A binder for this site on an antioxidant AhpC/TSA family protein from the Bacteroidota/Chlorobiota group faces a mixed chemical problem. Aromatic and aliphatic side chains lie among carboxylates, hydroxyls and loop backbone, and covering the former risks stripping water from the latter.

Target sequence: MSPSDPKHPPTKGDTAPDFTLFSDEQQPWQLSEHRDRPVVLLFFPGAFTSVCTTELNSVNTDYDSFDGAHVAAISTDSPFVLSEFRSVHGFDFPLLSDHDAEVSALYGTKYAQDFTSMDLDRIAKRSAFVIDREGGIQYAEVLDNAGRQPDFEAVEETLTQLGM

The starting design is a 92-residue minibinder that meets the site with two helices: SELEELRRRVRRDVIEMRQGLSRMIAAEKLSEGGGISEEFREAFRRAMRLASPLWDALLSGEPMTAEELERMYEEAKDAFLEARAAFEARNR

Computed backbone of the complex, before any changes:
Amino acid sequence: MSPSDPKHPPTKGDTAPDFTLFSDEQQPWQLSEHRDRPVVLLFFPGAFTSVCTTELNSVNTDYDSFDGAHVAAISTDSPFVLSEFRSVHGFDFPLLSDHDAEVSALYGTKYAQDFTSMDLDRIAKRSAFVIDREGGIQYAEVLDNAGRQPDFEAVEETLTQLGM
Amino acid sequence: SELEELRRRVRRDVIEMRQGLSRMIAAEKLSEGGGISEEFREAFRRAMRLASPLWDALLSGEPMTAEELERMYEEAKDAFLEARAAFEARNR
């Protein structure tokens, strides 16, 4: 498959690109192996930031809406950094290491090099995707502004509509 | 402007600090013996907690005074140096 076209990121109605990443527990995690429930993918710029911490804590504490889904949060931090981040905050979902930003690029969440300048384009934009049991994207939100969070009410509505 | 130059310098330095912390924690986890010293772990966590919000604010373009930026940067730098010292001490 050719590298993703930066003008045409995956969106609602598309098949979610499959991938395998190592988690904070250093275990492989493959999207296509998680078809027994809807999947919520949360891309974020970096561990230990206040916005990312608040975002992921909100997801962790809203059990009713997300208990019926596989949740995975993705950044370009190493598995070792993610392990410490998860341990400090007690997130009950895996954190996935996209260290070379290939999955972020595939999903259209990678910052462009000119935005971060000087080889700092290996950062994921804050994003939320909901993927149904057939591998179809039912919700896609990619934020250019790192200070904003995804619309979690819209994510919850999407999960509810999928029979959560 | 002087503020824009300061922001560029701090951004570069904070990115380097986060990358250095990432290399240090990886080296600890992959070392023979396989453990992280508690002293380093606590210093690592503190350094990440101080450097990462600064990096996030700079990435988001949040307005900051030079005074605020310098204060946050010096705190992050001090914590980074402490983490590095703890990392290096384990090799003695």
């Amino acid at each position: 498959m050719s590298p993703s076209d930066p003008k045409h990121p995956p969106t609602k109605g598309d098949t979610a690109p499959d991938f395998t990443l190592f988690s904070d527990e250093q275990q492989p995690w493959q999207l296509s192996e998680h078809r027994d429930r809807p999947v919520v993918l949360l891309f974020f710029p970096g561990a230990f930031t206040s916005v990312c911490t608040t975002e992921l804590n909100s997801v962790n504490t809203d059990y009713d809406s997300f208990d019926g889904a596989h949740v995975a949060a993705i950044s370009t931090d190493s598995p070792f950094v993610l392990s410490e981040f998860r341990s400090v905050h007690g997130f009950d979902f895996p954190l996935l290491s996209d260290h070379d930003a290939e999955v972020s690029a595939l999903y259209g969440t990678k910052y462009a090099q000119d935005f971060t300048s000087m080889d700092l384009d290996r950062i994921a934009k804050r994003s939320a995707f909901v993927i149904d049991r057939e591998g179809g994207i039912q919700y896609a939100e990619v934020l250019d502004n790192a200070g904003r969070q995804p619309d979690f009410e819209a994510v919850e509505e999407t999960l509810t509509q999928l029979g959560m | 402007s002087e503020l824009e130059e300061l922001r560029r310098r701090v951004r570069r330095d904070v990115i380097e600090m986060r990358q250095g912390l990432s290399r240090m924690i990886a080296a600890e986890k992959l070392s023979e013996g396989g453990g992280i010293s508690e002293e380093f772990r606590e210093a690592f966590r503190r350094a990440m907690r101080l450097a990462s919000p600064l990096w996030d604010a700079l990435l988001s373009g949040e307005p900051m005074t030079a005074e605020e930026l310098e204060r946050m940067y010096e705190e992050a730098k001090d914590a980074f140096l402490e983490a590095r010292a703890a990392f290096e001490a384990r090799n003695r």

All structures and binding outcomes here are computed, not measured. Each variant is compared with the parent sequence, the best design so far, and its mutations are carried forward only where stated.

Carrying valine in place of Ser52, on helix 2, the binder is predicted to attach far less firmly. Serine hydrogen-bonds to the backbone of target Ala47. Valine still lies against target Phe48 and Thr49 but cannot make that bond, and binder Trp55 loses target Pro45 and Gly46, suggesting a disturbed fit along this loop.

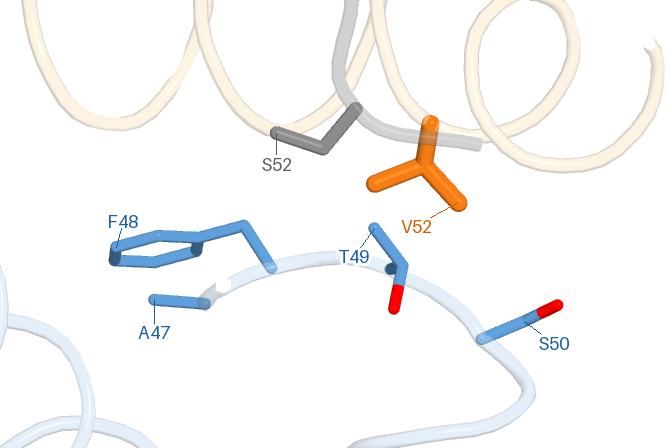
Valine (orange) in place of Ser52 (gray), with target Ala47, Phe48, Thr49 and Ser50 in blue. In every panel, a dashed line is a polar contact in that particular model; a bond that most other predictions lack is treated as absent in the text.

Relative to the parent sequence, glutamine in place of Ser52 is expected to disfavor complex formation. Although polar, it also forfeits the bond to target Ala47 and the same contacts of binder Trp55. As with valine, new hydrogen bonds from binder Asp56 to target Ser50 apparently fail to compensate.

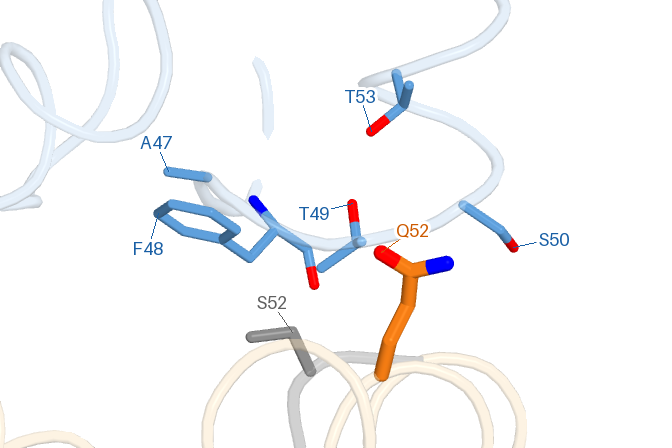
Glutamine in place of Ser52, with target Ala47, Phe48, Thr49 and Ser50.

Checked in silico, tyrosine in place of Leu59 looks like a downgrade. This helix 2 leucine nestles among target Pro45, Phe115 and Ala146, whereas tyrosine meets only target Ile123. The nonpolar patch probably suits a compact aliphatic group better than a long phenol.

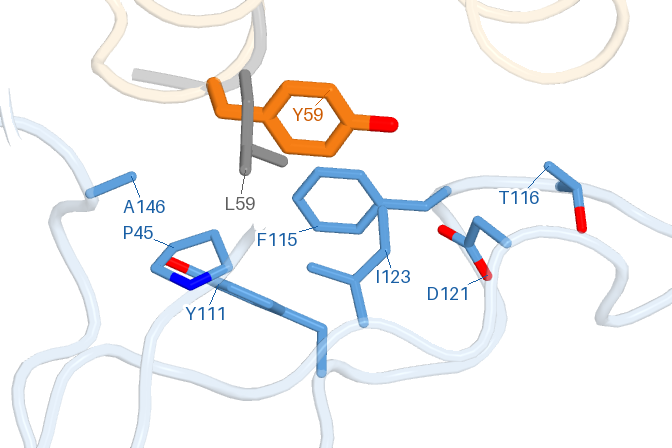
Tyrosine in place of Leu59, with target Pro45, Phe115, Ile123 and Ala146.

For leucine in place of Phe44, the computed result is much weaker binding. From helix 2, the ring spans target Phe48, Val81 and Glu84. The variant cannot be placed reliably on the target, so a need for that broad aromatic surface remains an inference.

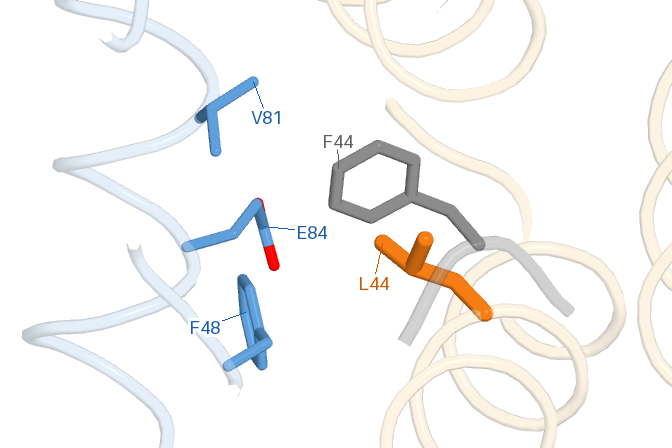
Leucine in place of Phe44, with target Phe48, Val81 and Glu84.

With methionine in place of Arg45, on helix 2, the binder is predicted to hold less firmly. Methionine retains contact with target Val88 and adds target Phe48, but gives up the salt bridge to target Glu84. Charge pairing appears more valuable here than added nonpolar contact.

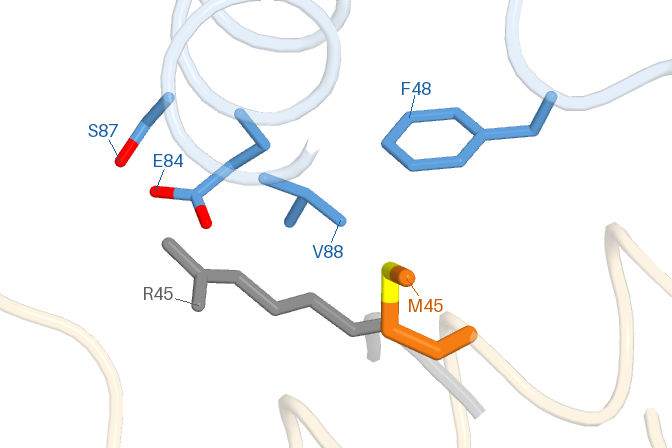
Methionine in place of Arg45, with target Phe48, Glu84, Ser87 and Val88.

Isoleucine in place of Lys29, on helix 1, seems to leave modelled complex formation about unchanged. Either side chain rests against target Phe80, so isoleucine may simply reproduce what the hydrocarbon stem of lysine already supplies.

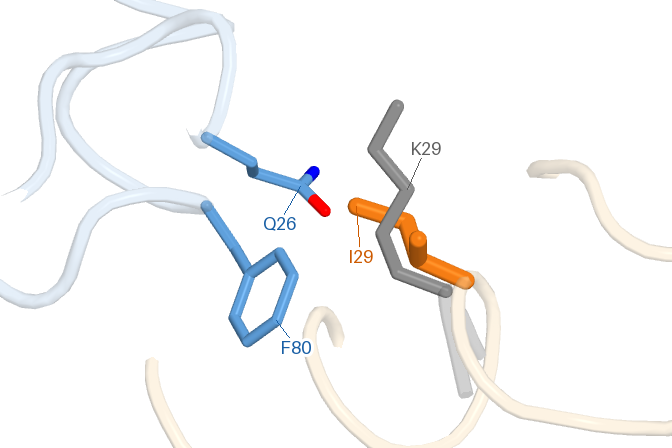
Isoleucine in place of Lys29, with target Gln26 and Phe80.

Glycine in place of Ser52 looks like an upgrade in silico and enters the parent sequence. The bond to target Ala47 disappears, and glycine only grazes target Phe48 and Thr49. That bond is therefore dispensable, and its loss cannot alone explain the valine and glutamine results. No new contact accounts for the gain, although the helix may settle more easily against the loop.

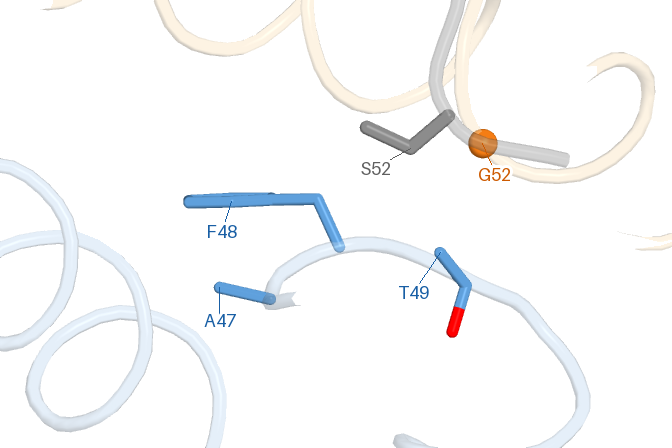
Glycine in place of Ser52, with target Ala47, Phe48 and Thr49.

For leucine in place of Ile15, arginine in place of Ile25 and asparagine in place of Arg45, computed binding is much weaker. In the parent sequence, the helix 1 isoleucines cover target Leu120, Phe80 and Glu84, while binder Arg45 bonds to target Glu84 and Ser87. The variant yields no trustworthy arrangement, and the damage cannot be assigned to one mutation.

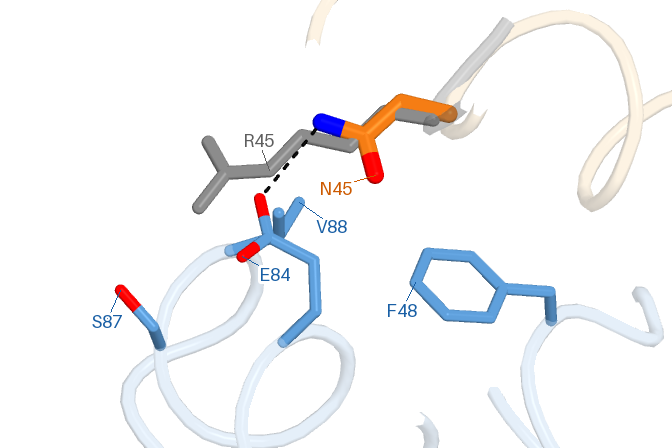
Asparagine in place of Arg45, with target Phe48, Glu84, Ser87 and Val88.

Carrying histidine in place of Ser22, serine in place of Ile25 and threonine in place of Asp56, the binder is predicted to attach far less firmly. The original residues supply, respectively, a hydrogen bond to target Ser78, cover for target Phe80, and hydrogen bonds to target Ser50 and Val51. The new contacts are uncertain. Both this variant and the preceding one remove binder Ile25, which hints at its importance without proving it.

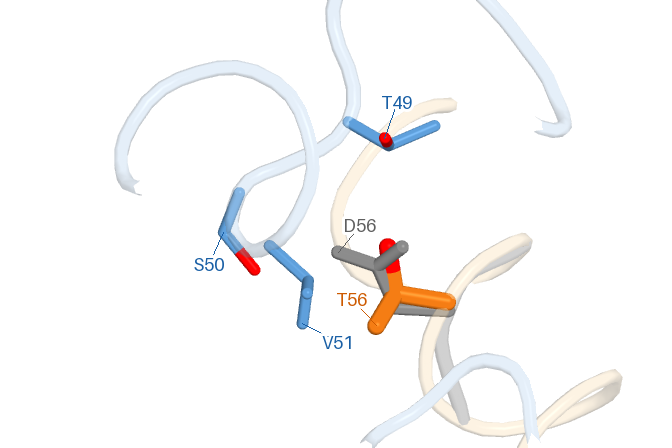
Threonine in place of Asp56, with target Thr49, Ser50 and Val51.

Valine in place of Glu16, on helix 1, is expected to disfavor complex formation. Neither residue contacts the target consistently, and binder Arg11 even gains a hydrogen bond to the backbone of target Phe115. The contacts do not explain the result, though valine's lower helix propensity might.

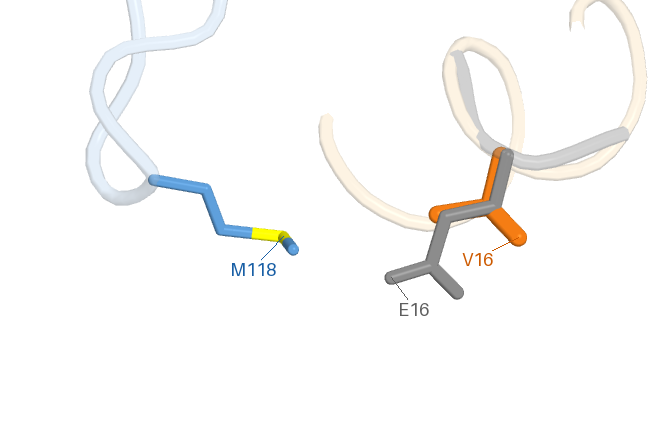
Valine in place of Glu16, with target Met118.

Checked in silico, methionine in place of Gly52 looks about neutral. It lies more fully against target Phe48 and Thr49, while binder Arg18 loses its hydrogen bond to target Ala47, perhaps an even trade. Size alone thus cannot govern this position, where a flexible, unbranched, nonpolar chain seems acceptable.

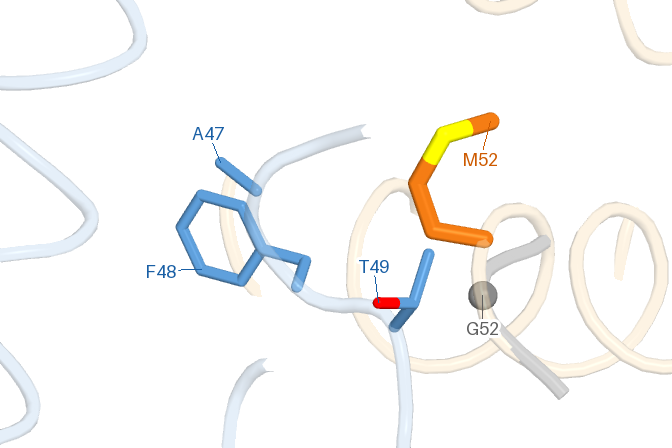
Methionine in place of Gly52, with target Ala47, Phe48 and Thr49.

For isoleucine in place of Arg18, the calculation gives much weaker binding. Arginine reaches from helix 1 to form a salt bridge with target Asp77 and a hydrogen bond with the backbone of target Ala47. Isoleucine, short and uncharged, makes no lasting contact, which suggests that a polar anchor has been removed.

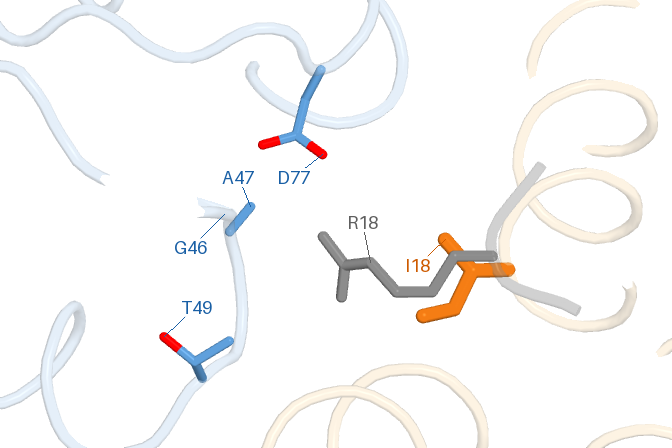
Isoleucine in place of Arg18, with target Gly46, Ala47, Thr49 and Asp77.

With tyrosine in place of Lys29, the binder is predicted to attach more firmly, and the mutation is kept. Lysine meets only target Phe80. Tyrosine preserves that contact and extends to target Ser83 and Glu84, hydrogen-bonding to both. A ring tipped with a hydroxyl plausibly serves this mixed surface in a way that isoleucine cannot.

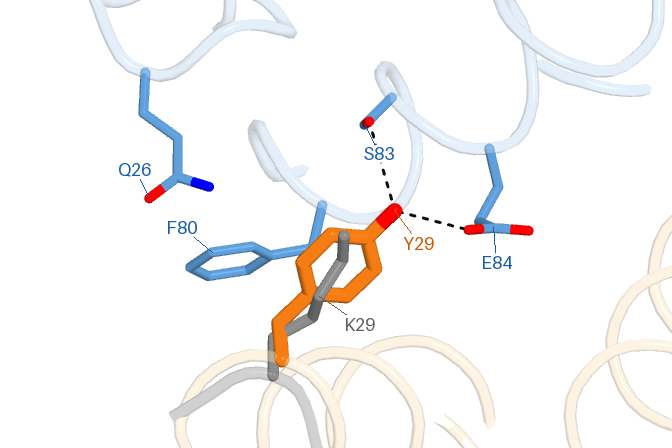
Tyrosine in place of Lys29, with target Phe80, Ser83 and Glu84.

Against this new parent sequence, glutamate in place of Arg11 seems to leave predicted complex formation essentially unaffected. The helix 1 arginine has no persistent partner and glutamate merely brushes target Ser117, consistent with a peripheral position that tolerates either charge.

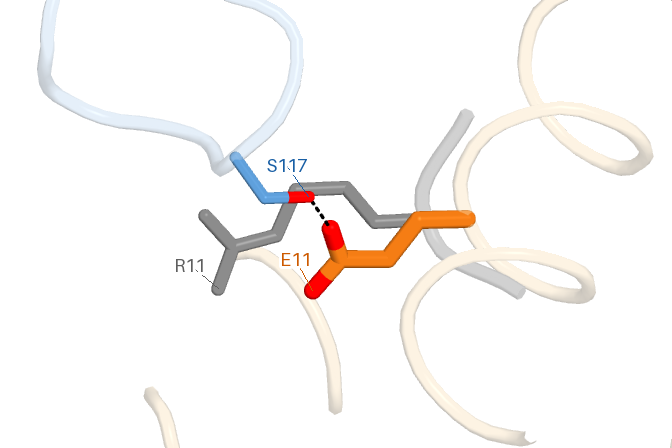
Glutamate in place of Arg11, with target Ser117.

Together, glutamate in place of Arg11, glycine in place of Asp56 and isoleucine in place of Ser60 look like an upgrade in silico, and all are carried forward. Glutamate now hydrogen-bonds to target Ser117. On helix 2, glycine surrenders aspartate's bonds to the backbone of target Ser50 and Val51, while isoleucine sits against target Ala146 and Gly147, where serine only skims the latter. Since glutamate alone is neutral, the helix 2 mutations probably contribute, but their effects cannot be separated.

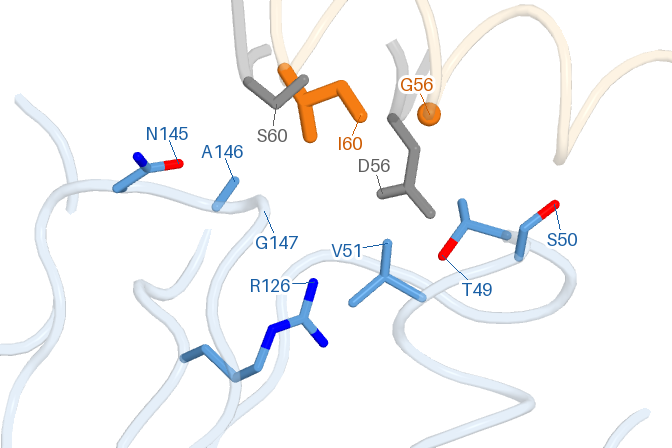
Glycine in place of Asp56 and isoleucine in place of Ser60, with target Thr49, Ser50, Val51, Ala146 and Gly147.

For leucine in place of Glu11, lysine in place of Gln19 and tyrosine in place of Pro53, computed binding is about unaltered. Helix 1 loses its bond to target Ser117 and faint contacts with target Leu120 and Asp121, while the tyrosine on helix 2 leans on target Ser50. These changes may cancel, or each may matter little.

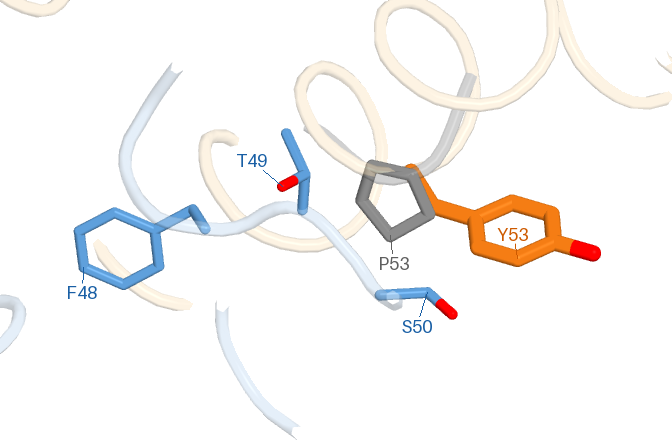
Tyrosine in place of Pro53, with target Phe48, Thr49 and Ser50.

Carrying glutamate in place of Ser22, threonine in place of Arg45 and asparagine in place of Gly52, the binder is predicted to attach far less firmly. Glutamate hydrogen-bonds to target Ser78 but brings its negative charge near target Asp77, and threonine loses the salt bridge to target Glu84. Asparagine bonds to the backbone of target Ala47 while binder Arg18 ceases to. Poorer electrostatics is a likely cause, although no mutation is isolated.

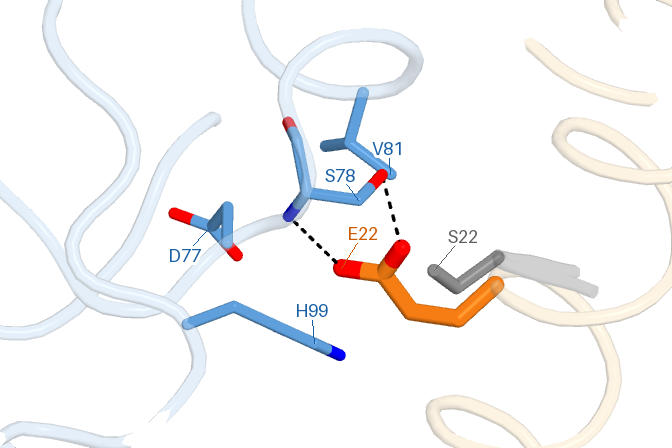
Glutamate in place of Ser22, with target Asp77, Ser78 and Val81.

The best design overall carries Glu11, Tyr29, Gly52, Gly56 and Ile60. Its interface is modelled with confidence, and its predicted binding is far better than that of the starting design.

Final sequence: SELEELRRRVERDVIEMRQGLSRMIAAEYLSEGGGISEEFREAFRRAMRLAGPLWGALLIGEPMTAEELERMYEEAKDAFLEARAAFEARNR

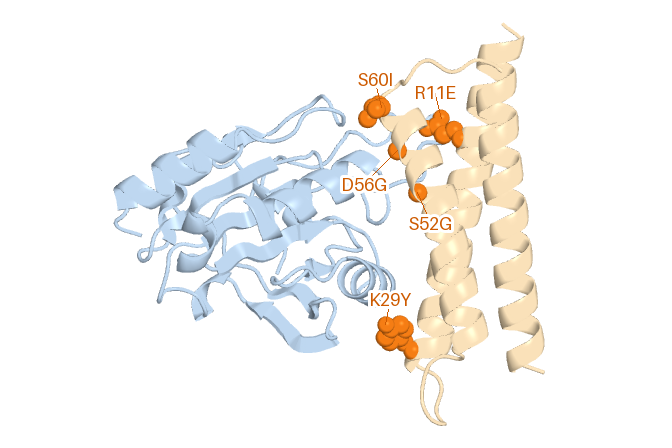
The final complex, with the target pale blue, the binder pale orange and side chains that differ from the start as orange spheres.

The predictions favor a binder that answers the target's carboxylates with arginine, at position 18 for target Asp77 and at position 45 for target Glu84, which binder Arg41 also engages. They favor phenylalanine at 44, leucine at 59, and a tyrosine at 29 that covers target Phe80 while bonding to its polar neighbors. Position 52 does best with glycine or methionine. Isoleucine at 25 and 60 and glycine at 56 have support only from combined mutations, and binder Trp55 stays at the interface but is never varied.

The predictions disfavor removing the arginines at 18 or 45, shrinking position 44 to leucine, and placing tyrosine at 59, valine or glutamine at 52, or valine at 16. More tentatively, they disfavor an acid beside target Asp77. Hydrogen bonds from helix 2 to the target loop between Ala47 and Val51 appear dispensable, so the modelled fit there seems to matter more than satisfying every polar group.